The target is 4-hydroxybenzoyl-CoA thioesterase from Gammaproteobacteria: MARTDDWDIDTPFVTRFVVGEAHIDRLNHMNNAVYLSFLEKVAWQHTEALGIGWQSYVDLDAACVVHRHELDYLIPAYLGDELDVATWIEENDGRLAMWRGFQMRRVADGRTIFRARTHYVTVKLSNGRPRRMPQMFVDAYRPAVAKAQ

The starting binder is a nanobody: QVQLVESGGGLVQAGGSLRLSCAASGLTLSTATMAWFRRAPGKEREFVAAITWDRGSTYYADSVKGRFTISRDHAKNTVSLQMNSLRPEDTAVYYCAANVDRFGFIPVSANGVDYWGQGTRVTVSA

Predicted complex (target, then binder):
């Protein structure tokens, strides 16, 4: 039997989506830019699940903004594919910056089709300048625990 | 302010039919992918059906394919779920759900949903 690929960490935040007609390019596979849109959506959903919402950003005058994406396109996705999109906090320096990890699995065969890492820096919401990460973010954005053997 | 209000739930015998409706305000169906989820007692919410904002393409969970039909009415700003050949395992609270985004994400898990209704109870008796 074909095996399902493991997640890179034990208990990631996972959301499932279907690849629809709007996501497909002229080559009949998911447009490479759409992957980033899935990452952004899942990252925000995870952030909300951790208890940080838009009101938190406003109240604290703080936001995490993207500095860098590192993307690995492994297997194309096609119309009608169901994708599990996983995210976790990979690293947090407790002061300014954090990394998210991402992994997409195709549901039909359990294969990992995409991996990413995103580097964020903390800024003032009001003016975009760097600032010290609020304690709320430090407490909420905790790095994921490595898989147990 | 987005509101989703479900109606049409109730008690029905196995093999029967029921039609659920979801009235939306604060959004229009031309800008939202609409979905139905359900939660059986002691279980988590599970995907039932979705209809996309742009072409009205439909997607169904395997457990309901051929029995349930999702549809929308732009004039009334409502989405409906026609449920035929009902079974006791269809007993659940049914939730209207919406995603409002420019990329048209089609959520098939609860984590992917932007807005929820309050739910309407459907009970299918043997």
């Amino acid at each position: 039997m074909a095996r399902t690929d493991d997640w890179d960490i034990d208990t990631p935040f996972v959301t499932r989506f279907v690849v629809g007609e709007a996501h497909i390019d002229r080559l009949n596979h998911m447009n490479n830019a759409v992957y980033l849109s899935f990452l952004e959506k899942v990252a925000w959903q995870h952030t909300e699940a951790l208890g940080i919402g838009w009101q938190s950003y406003v109240d604290l005058d703080a936001a995490c903004v993207v500095h860098r994406h590192e993307l690995d396109y492994l297997i194309p996705a096609y119309l009608g594919d169901e994708l599990d999109v996983a995210t976790w906090i990979e690293e947090n320096d407790g002061r300014l910056a954090m990394w998210r990890g991402f992994q997409m699995r195709r549901v039909a065969d359990g294969r990992t089709i995409f991996r990413a890492r995103t580097h964020y820096v903390t800024v003032k919401l009001s003016n975009g300048r760097p600032r010290r990460m609020p304690q709320m973010f430090v407490d909420a954005y905790r790095p994921a625990v490595a898989k147990a053997q | 302010q987005v509101q989703l209000v479900e109606s049409g739930g109730g008690l029905v015998q196995a093999g029967g039919s029921l039609r659920l409706s979801c009235a939306a305000s604060g959004l229009t169906l031309s800008t939202a992918t609409m979905a139905w989820f359900r939660r059986a007692p002691g279980k988590e919410r599970e995907f039932v059906a979705a209809i996309t904002w742009d072409r009205g393409s439909t997607y169904y969970a395997d457990s309901v394919k051929g029995r349930f039909t999702i549809s929308r009415d732009h004039a009334k700003n409502t989405v409906s779920l026609q449920m035929n050949s009902l079974r006791p395992e269809d007993t659940a609270v049914y939730y209207c759900a919406a995603n409002v985004d420019r990329f048209g994400f089609i959520p098939v898990s609860a984590n992917g949903v932007d807005y929820w209704g309050q739910g309407t109870r459907v009970t299918v008796s043997a």

The site combines a target strand spanning Phe13 to Val18 with nearby helices bearing Glu21, His23, Ser37, Phe38, Lys41 and Gln45. The binder's CDR3 loop pairs with the strand and rests against the helices, while CDR2 meets target Val18 and Glu21. Numbering is sequential along each chain and follows no antibody scheme.

All structures and outcomes here are computed, not measured. Each round mutates the baseline, the best design so far.

## Round 1: Asn99Trp

What does Asn99Trp do in the binder's CDR3?

It ranks far worse and is dropped. Asparagine only grazes target Lys41, yet with tryptophan the binder cannot be placed reliably. The large ring may simply lack room.

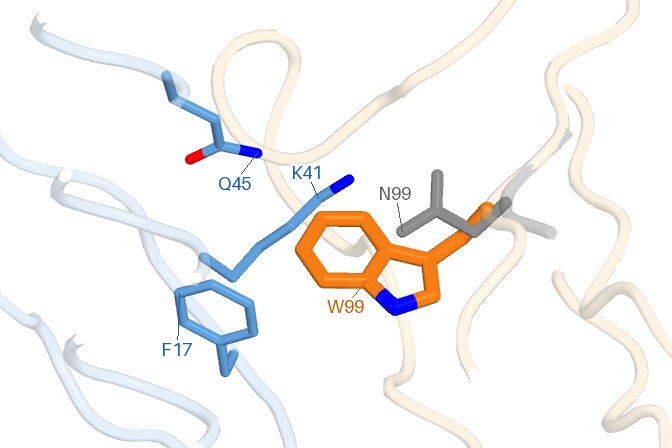
Asn99Trp, with the old side chain gray, the new one orange, and target Phe17, Lys41 and Gln45 blue. The close-ups each come from a single predicted structure, whose polar contacts are dashed; the text follows the consensus of the predictions, so the two can differ.

## Round 2: Val108Ile

How does Val108Ile, beside the target strand, fare?

It ranks better and becomes the baseline. Isoleucine keeps valine's backbone hydrogen bond to target Arg16 and its packing against Arg16, Phe17 and Val18, and also reaches Glu82. Binder Pro107 gains contact with target Phe17. The extra carbon probably fills spare space.

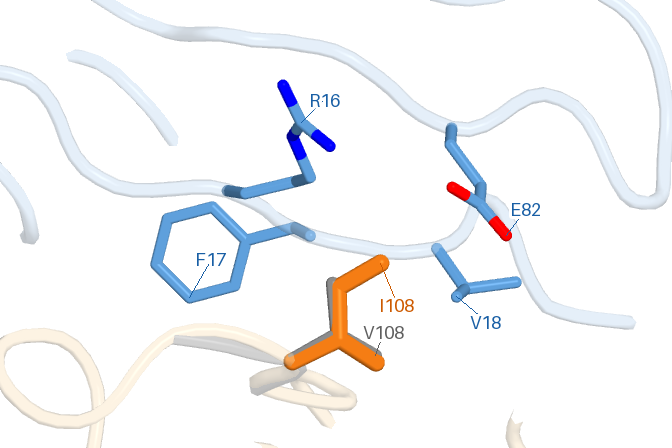
Val108Ile with target Arg16, Phe17, Val18 and Glu82.

## Round 3: Asn111Asp

What happens when Asn111Asp introduces a charge?

The design ranks far worse, so asparagine stays. It hydrogen-bonds to the backbone of target Val14, touches Thr15 and bonds through its own backbone to Gln45. Aspartate only touches target Phe13, perhaps because its side chain cannot donate a hydrogen bond.

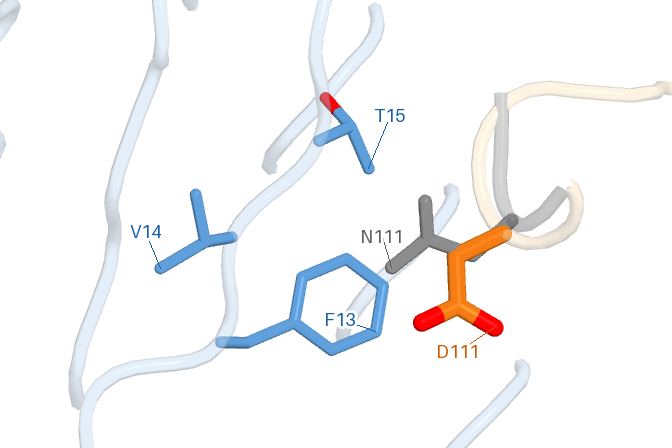
Asn111Asp with target Phe13, Val14 and Thr15.

## Round 4: Phe105Val

Where does Phe105Val, between the target's strand and helices, rank?

It ranks worse and is set aside. Valine retains phenylalanine's contacts with target Phe17, Phe38 and Lys41 but seems too short to reach Ser37. Binder Pro107 also loses target Phe17.

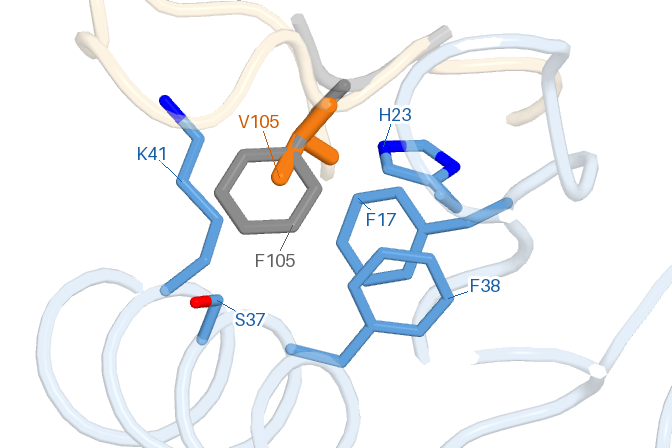
Phe105Val with target Phe17, Ser37, Phe38 and Lys41.

## Round 5: Gly112Phe

What comes of adding a ring with Gly112Phe?

This mutation ranks far worse, leaving the baseline unchanged. Glycine's backbone hydrogen-bonds to target Gln45, whereas phenylalanine yields no dependable model of the complex. Crowding is a plausible cause.

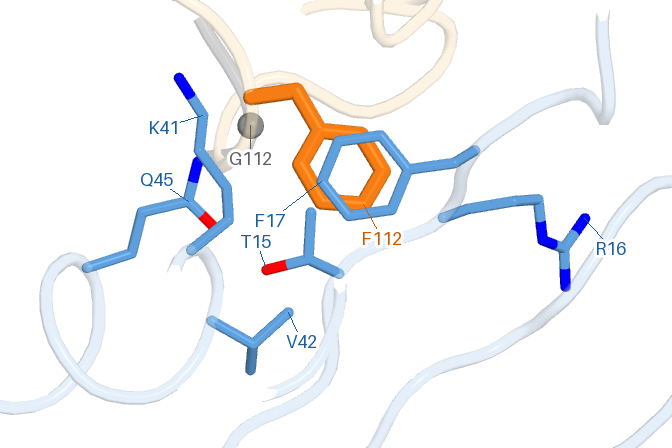
Gly112Phe laid onto the baseline's pose, near target Thr15, Phe17, Lys41 and Gln45.

## Round 6: Ile108Tyr

How does Ile108Tyr compare with the baseline?

Tyrosine ranks far worse and is discarded. Isoleucine fits against target Arg16, Phe17, Val18 and Glu82, but the variant's placement is uncertain. Space for one extra carbon apparently does not extend to a phenol ring.

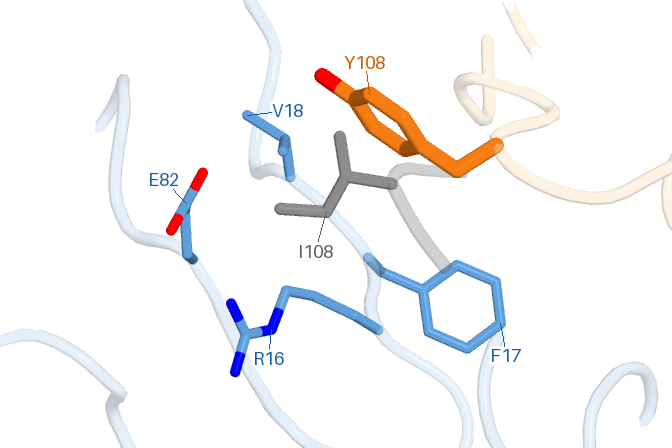
Ile108Tyr with target Arg16, Phe17, Val18 and Glu82.

## Round 7: Phe105Leu

What follows when Phe105Leu trades a ring for a branched chain?

The variant ranks better and is carried forward. Leucine touches the same target residues, Phe17, Ser37, Phe38 and Lys41, perhaps with an easier fit. Target Lys41 gains a hydrogen bond with binder Asn99 and loses its salt bridge with binder Asp101. Target Glu21 loses packing from binder Arg55, but also a close approach by the like-charged binder Asp54.

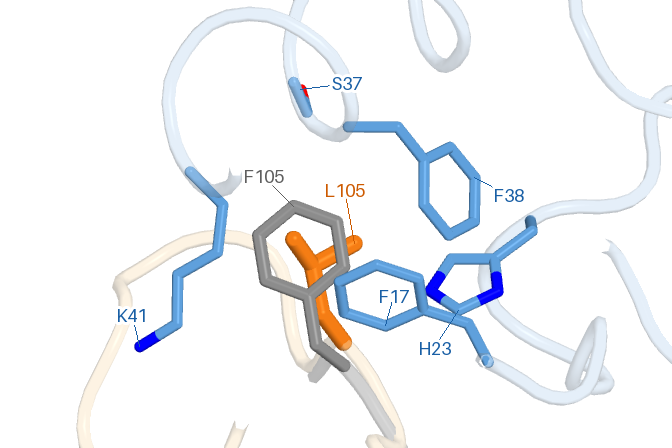
Phe105Leu with target Phe17, Ser37, Phe38 and Lys41.

## Round 8: Gly112Ser

What is the effect of a small polar addition, Gly112Ser?

It ranks far worse, and glycine remains. Serine keeps the bond to target Gln45, adds one to the Arg16 backbone and touches Phe17. However, binder Asn99 loses its bond to target Lys41, and binder Pro107 leaves target Phe17. Even a small side chain may displace the loop.

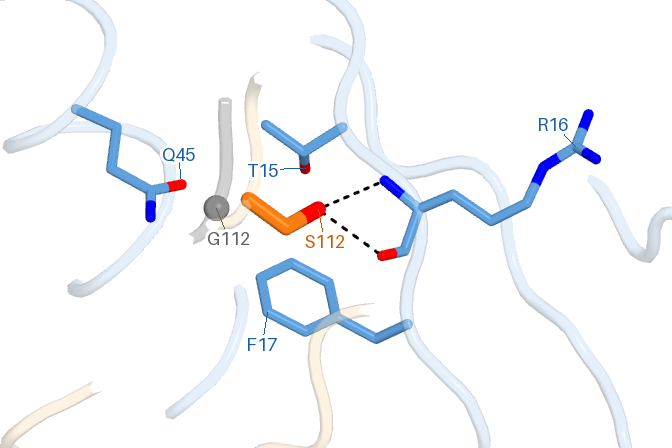
Gly112Ser with target Thr15, Arg16, Phe17 and Gln45.

## Round 9: Ser109Gln

How does lengthening a polar side chain with Ser109Gln turn out?

The result ranks far worse and is not kept. Both residues lie against target Arg16 and hydrogen-bond to its backbone, so local contacts do not explain this. Elsewhere, binder Asn99 and Gly104 lose bonds to target Lys41 and His23, respectively, although binder Asp101 regains its salt bridge.

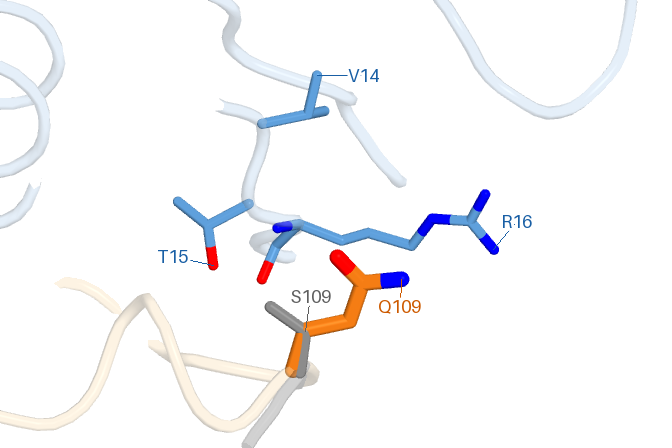
Ser109Gln with target Val14, Thr15 and Arg16.

## Round 10: Leu105Trp

What does the added bulk of Leu105Trp bring?

Tryptophan ranks worse, so leucine stays. Contacts with target Phe17, Phe38 and Lys41 persist, but Ser37 is lost, suggesting that the rigid double ring matches this surface less closely.

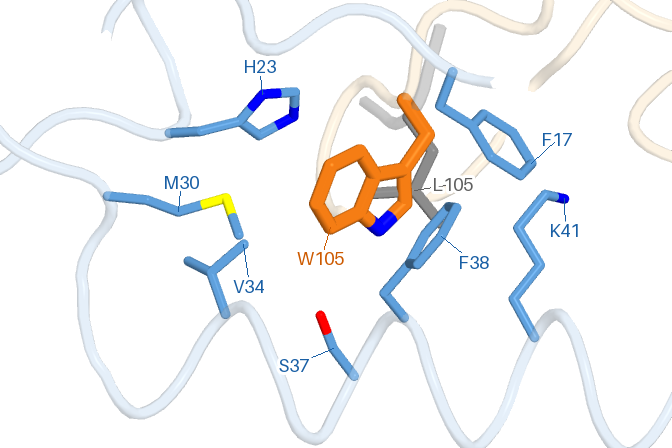
Leu105Trp with target Phe17, Ser37, Phe38 and Lys41.

## Round 11: Asp101Glu

Where does Asp101Glu, which conserves the charge, land?

It ranks about the same, and the baseline stands. Aspartate merely brushes target Lys41, while the longer glutamate rests against it, apparently to little effect.

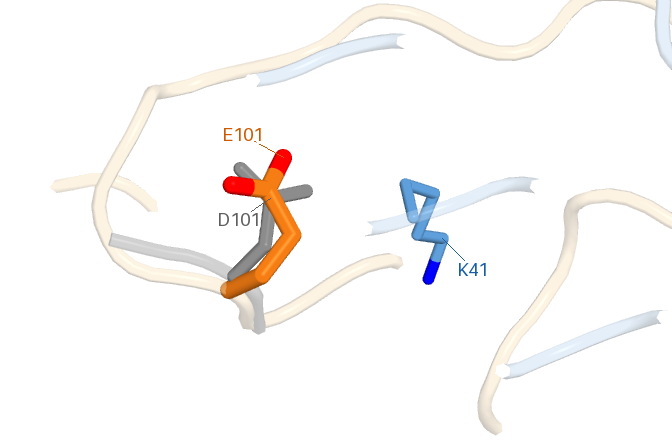
Asp101Glu with target Lys41.

## Round 12: Ile106Phe

How does the design respond to Ile106Phe along the target strand?

It ranks far worse, and isoleucine is retained. Phenylalanine still touches target Val18 but loses the backbone-to-backbone hydrogen bond with it, and binder Ile108 loses target Phe17. The ring may push the paired backbones apart.

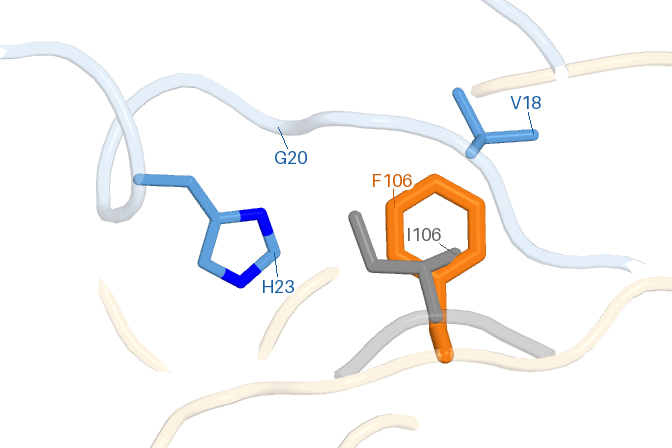
Ile106Phe with target Val18, Gly20 and His23.

## Round 13: Ile106Val and Gly112Ala

What do Ile106Val and Gly112Ala do together?

The pair ranks worse and is dropped. Valine preserves the bond and packing with target Val18, while alanine keeps the bond to target Gln45 and adds contacts with Thr15 and Phe17. Binder Arg55 loses its salt bridge to target Glu21, and binder Asn99 its bond to target Lys41. Neither mutation can be blamed alone.

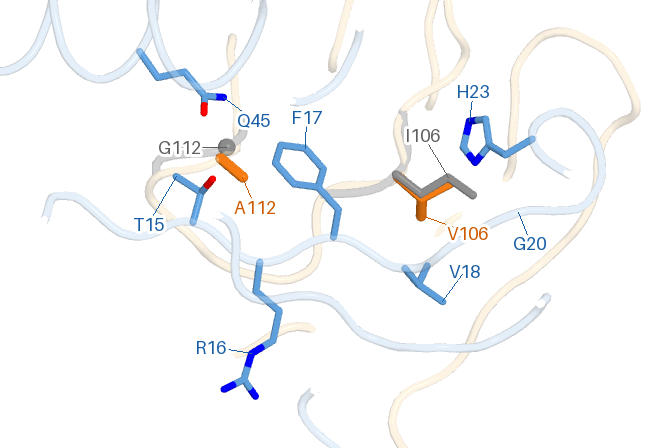
Ile106Val and Gly112Ala with target Thr15, Phe17, Val18 and Gln45.

## Round 14: Asn99Ser and Asp101Ser

How does combining Asn99Ser with Asp101Ser affect the ranking?

The combination ranks better and becomes the baseline. As before, binder position 99 hydrogen-bonds to target Lys41 and position 101 hardly meets it. Binder Val100 gains a backbone bond to that lysine, and binder Phe103 reaches target Val34. Binder Arg55 exchanges its salt bridge with target Glu21 for contact with Ala22. Smaller side chains may let the loop settle, though their separate contributions are unknown.

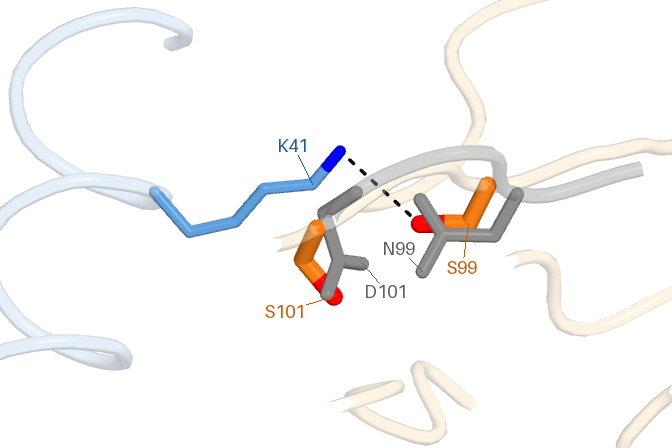
Asn99Ser and Asp101Ser with target Lys41.

## Round 15: Leu105Phe

What happens when Leu105Phe restores the starting residue in this setting?

Phenylalanine ranks worse and is not adopted. It touches target Phe17, Ser37, Phe38 and Lys41 but misses His23, which leucine now reaches. Although binder Ile108 picks up target Val18, leucine again seems the closer fit.

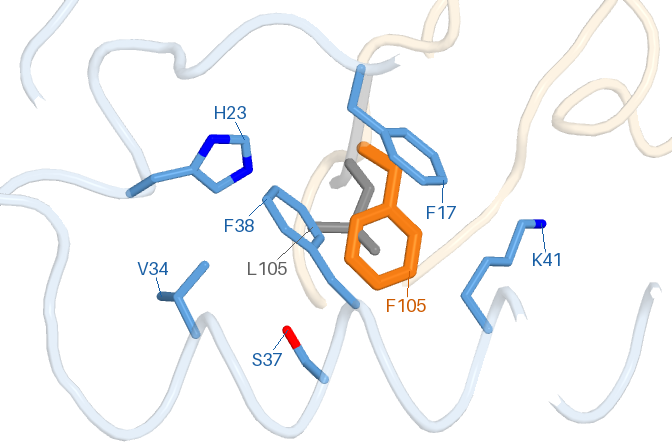
Leu105Phe with target Phe17, His23, Ser37, Phe38 and Lys41.

## Round 16: Gly112Gln

How does the flexible side chain of Gly112Gln fare?

It ranks far worse, so glycine and its backbone bond to target Gln45 stay. No trustworthy arrangement emerges with glutamine. The position may lack room, or need a backbone shape that favors glycine.

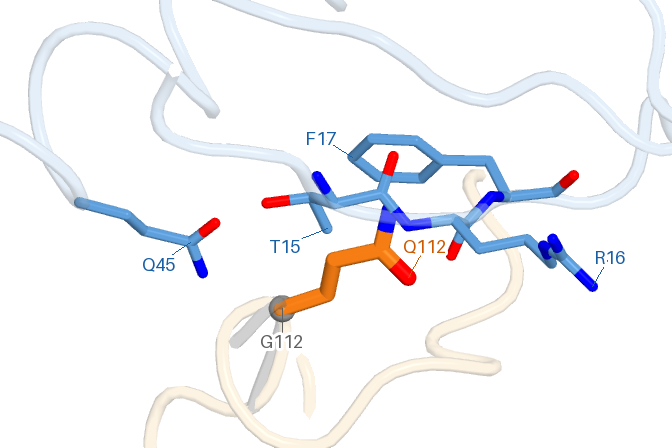
Gly112Gln laid onto the baseline's pose, near target Thr15, Arg16, Phe17 and Gln45.

## Round 17: Arg55Gly and Ser109Arg

What results from pairing Arg55Gly in CDR2 with Ser109Arg in CDR3?

Together they rank worse, and neither is kept. Binder Gly55 gives up contact with target Ala22. Binder Arg109 still touches target Arg16, but loses serine's hydrogen bond and brings two positive charges close. Either mutation could be responsible for outweighing the gains elsewhere, which include a salt bridge from binder Arg102 to target Glu40.

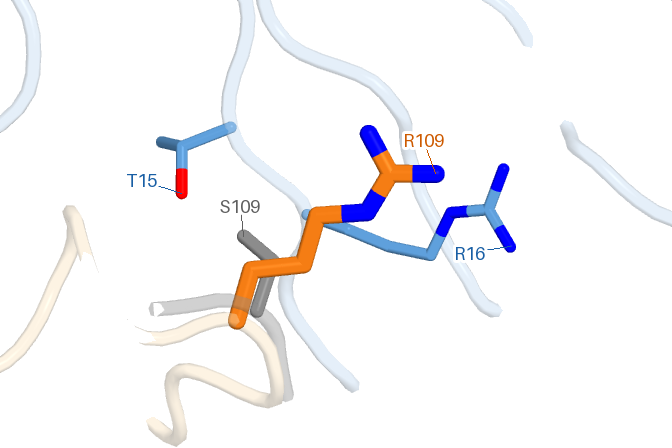
Ser109Arg with target Thr15 and Arg16.

## Round 18: Ile108Tyr

How does Ile108Tyr rank on the present baseline?

Once again it ranks far worse and is rejected. Isoleucine pairs with the backbone of target Arg16 and touches Arg16, Phe17 and Glu82, while tyrosine leaves the complex unresolved. The apparent size limit persists despite the other CDR3 changes.

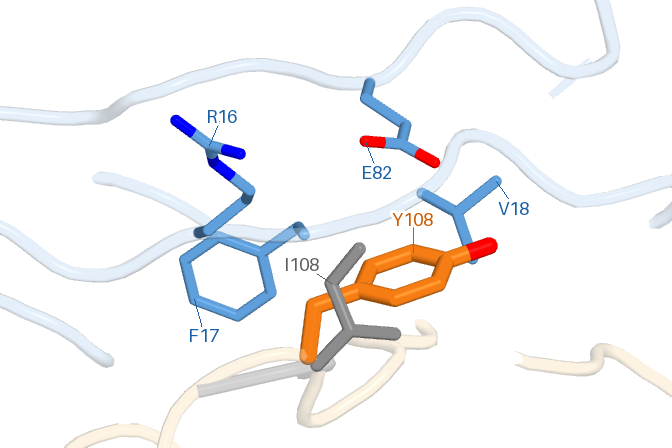
Ile108Tyr laid onto the baseline's pose, near target Arg16, Phe17, Val18 and Glu82.

## What the predictions favor

The best design comes from round 14 and carries Asn99Ser, Asp101Ser, Phe105Leu and Val108Ile: QVQLVESGGGLVQAGGSLRLSCAASGLTLSTATMAWFRRAPGKEREFVAAITWDRGSTYYADSVKGRFTISRDHAKNTVSLQMNSLRPEDTAVYYCAASVSRFGLIPISANGVDYWGQGTRVTVSA

It ranks far better than the start, and its interface is predicted with confidence.

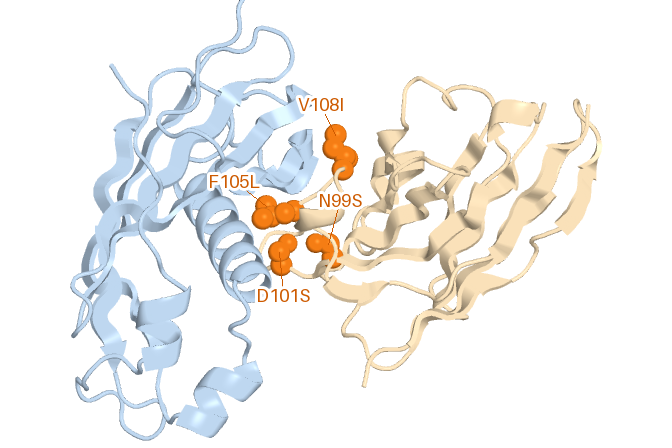
The final complex, with the target pale blue, the binder pale orange, and side chains that differ from the start as orange spheres.

The predictions favor a CDR3 whose positions 106 and 108 pair backbone to backbone with target Val18 and Arg16. Medium-sized aliphatic side chains carry the packing: isoleucine at both those positions, and leucine at 105, between target Phe17 and the helices.

Around this core, they favor compact hydrogen-bonding residues: binder Ser109 and Asn111 for the target strand's backbone, and binder Gly112 for target Gln45. Near target Lys41, which keeps a salt bridge with binder Asp114, serines at 99 and 101 are favored as a pair.

The predictions argue against aromatic rings at binder positions 99, 105, 106 and 108, valine at 105, long side chains at 109, aspartate at 111 and replacing glycine at 112. A new contact can come with losses elsewhere, so it is best judged alongside the fit of the whole loop.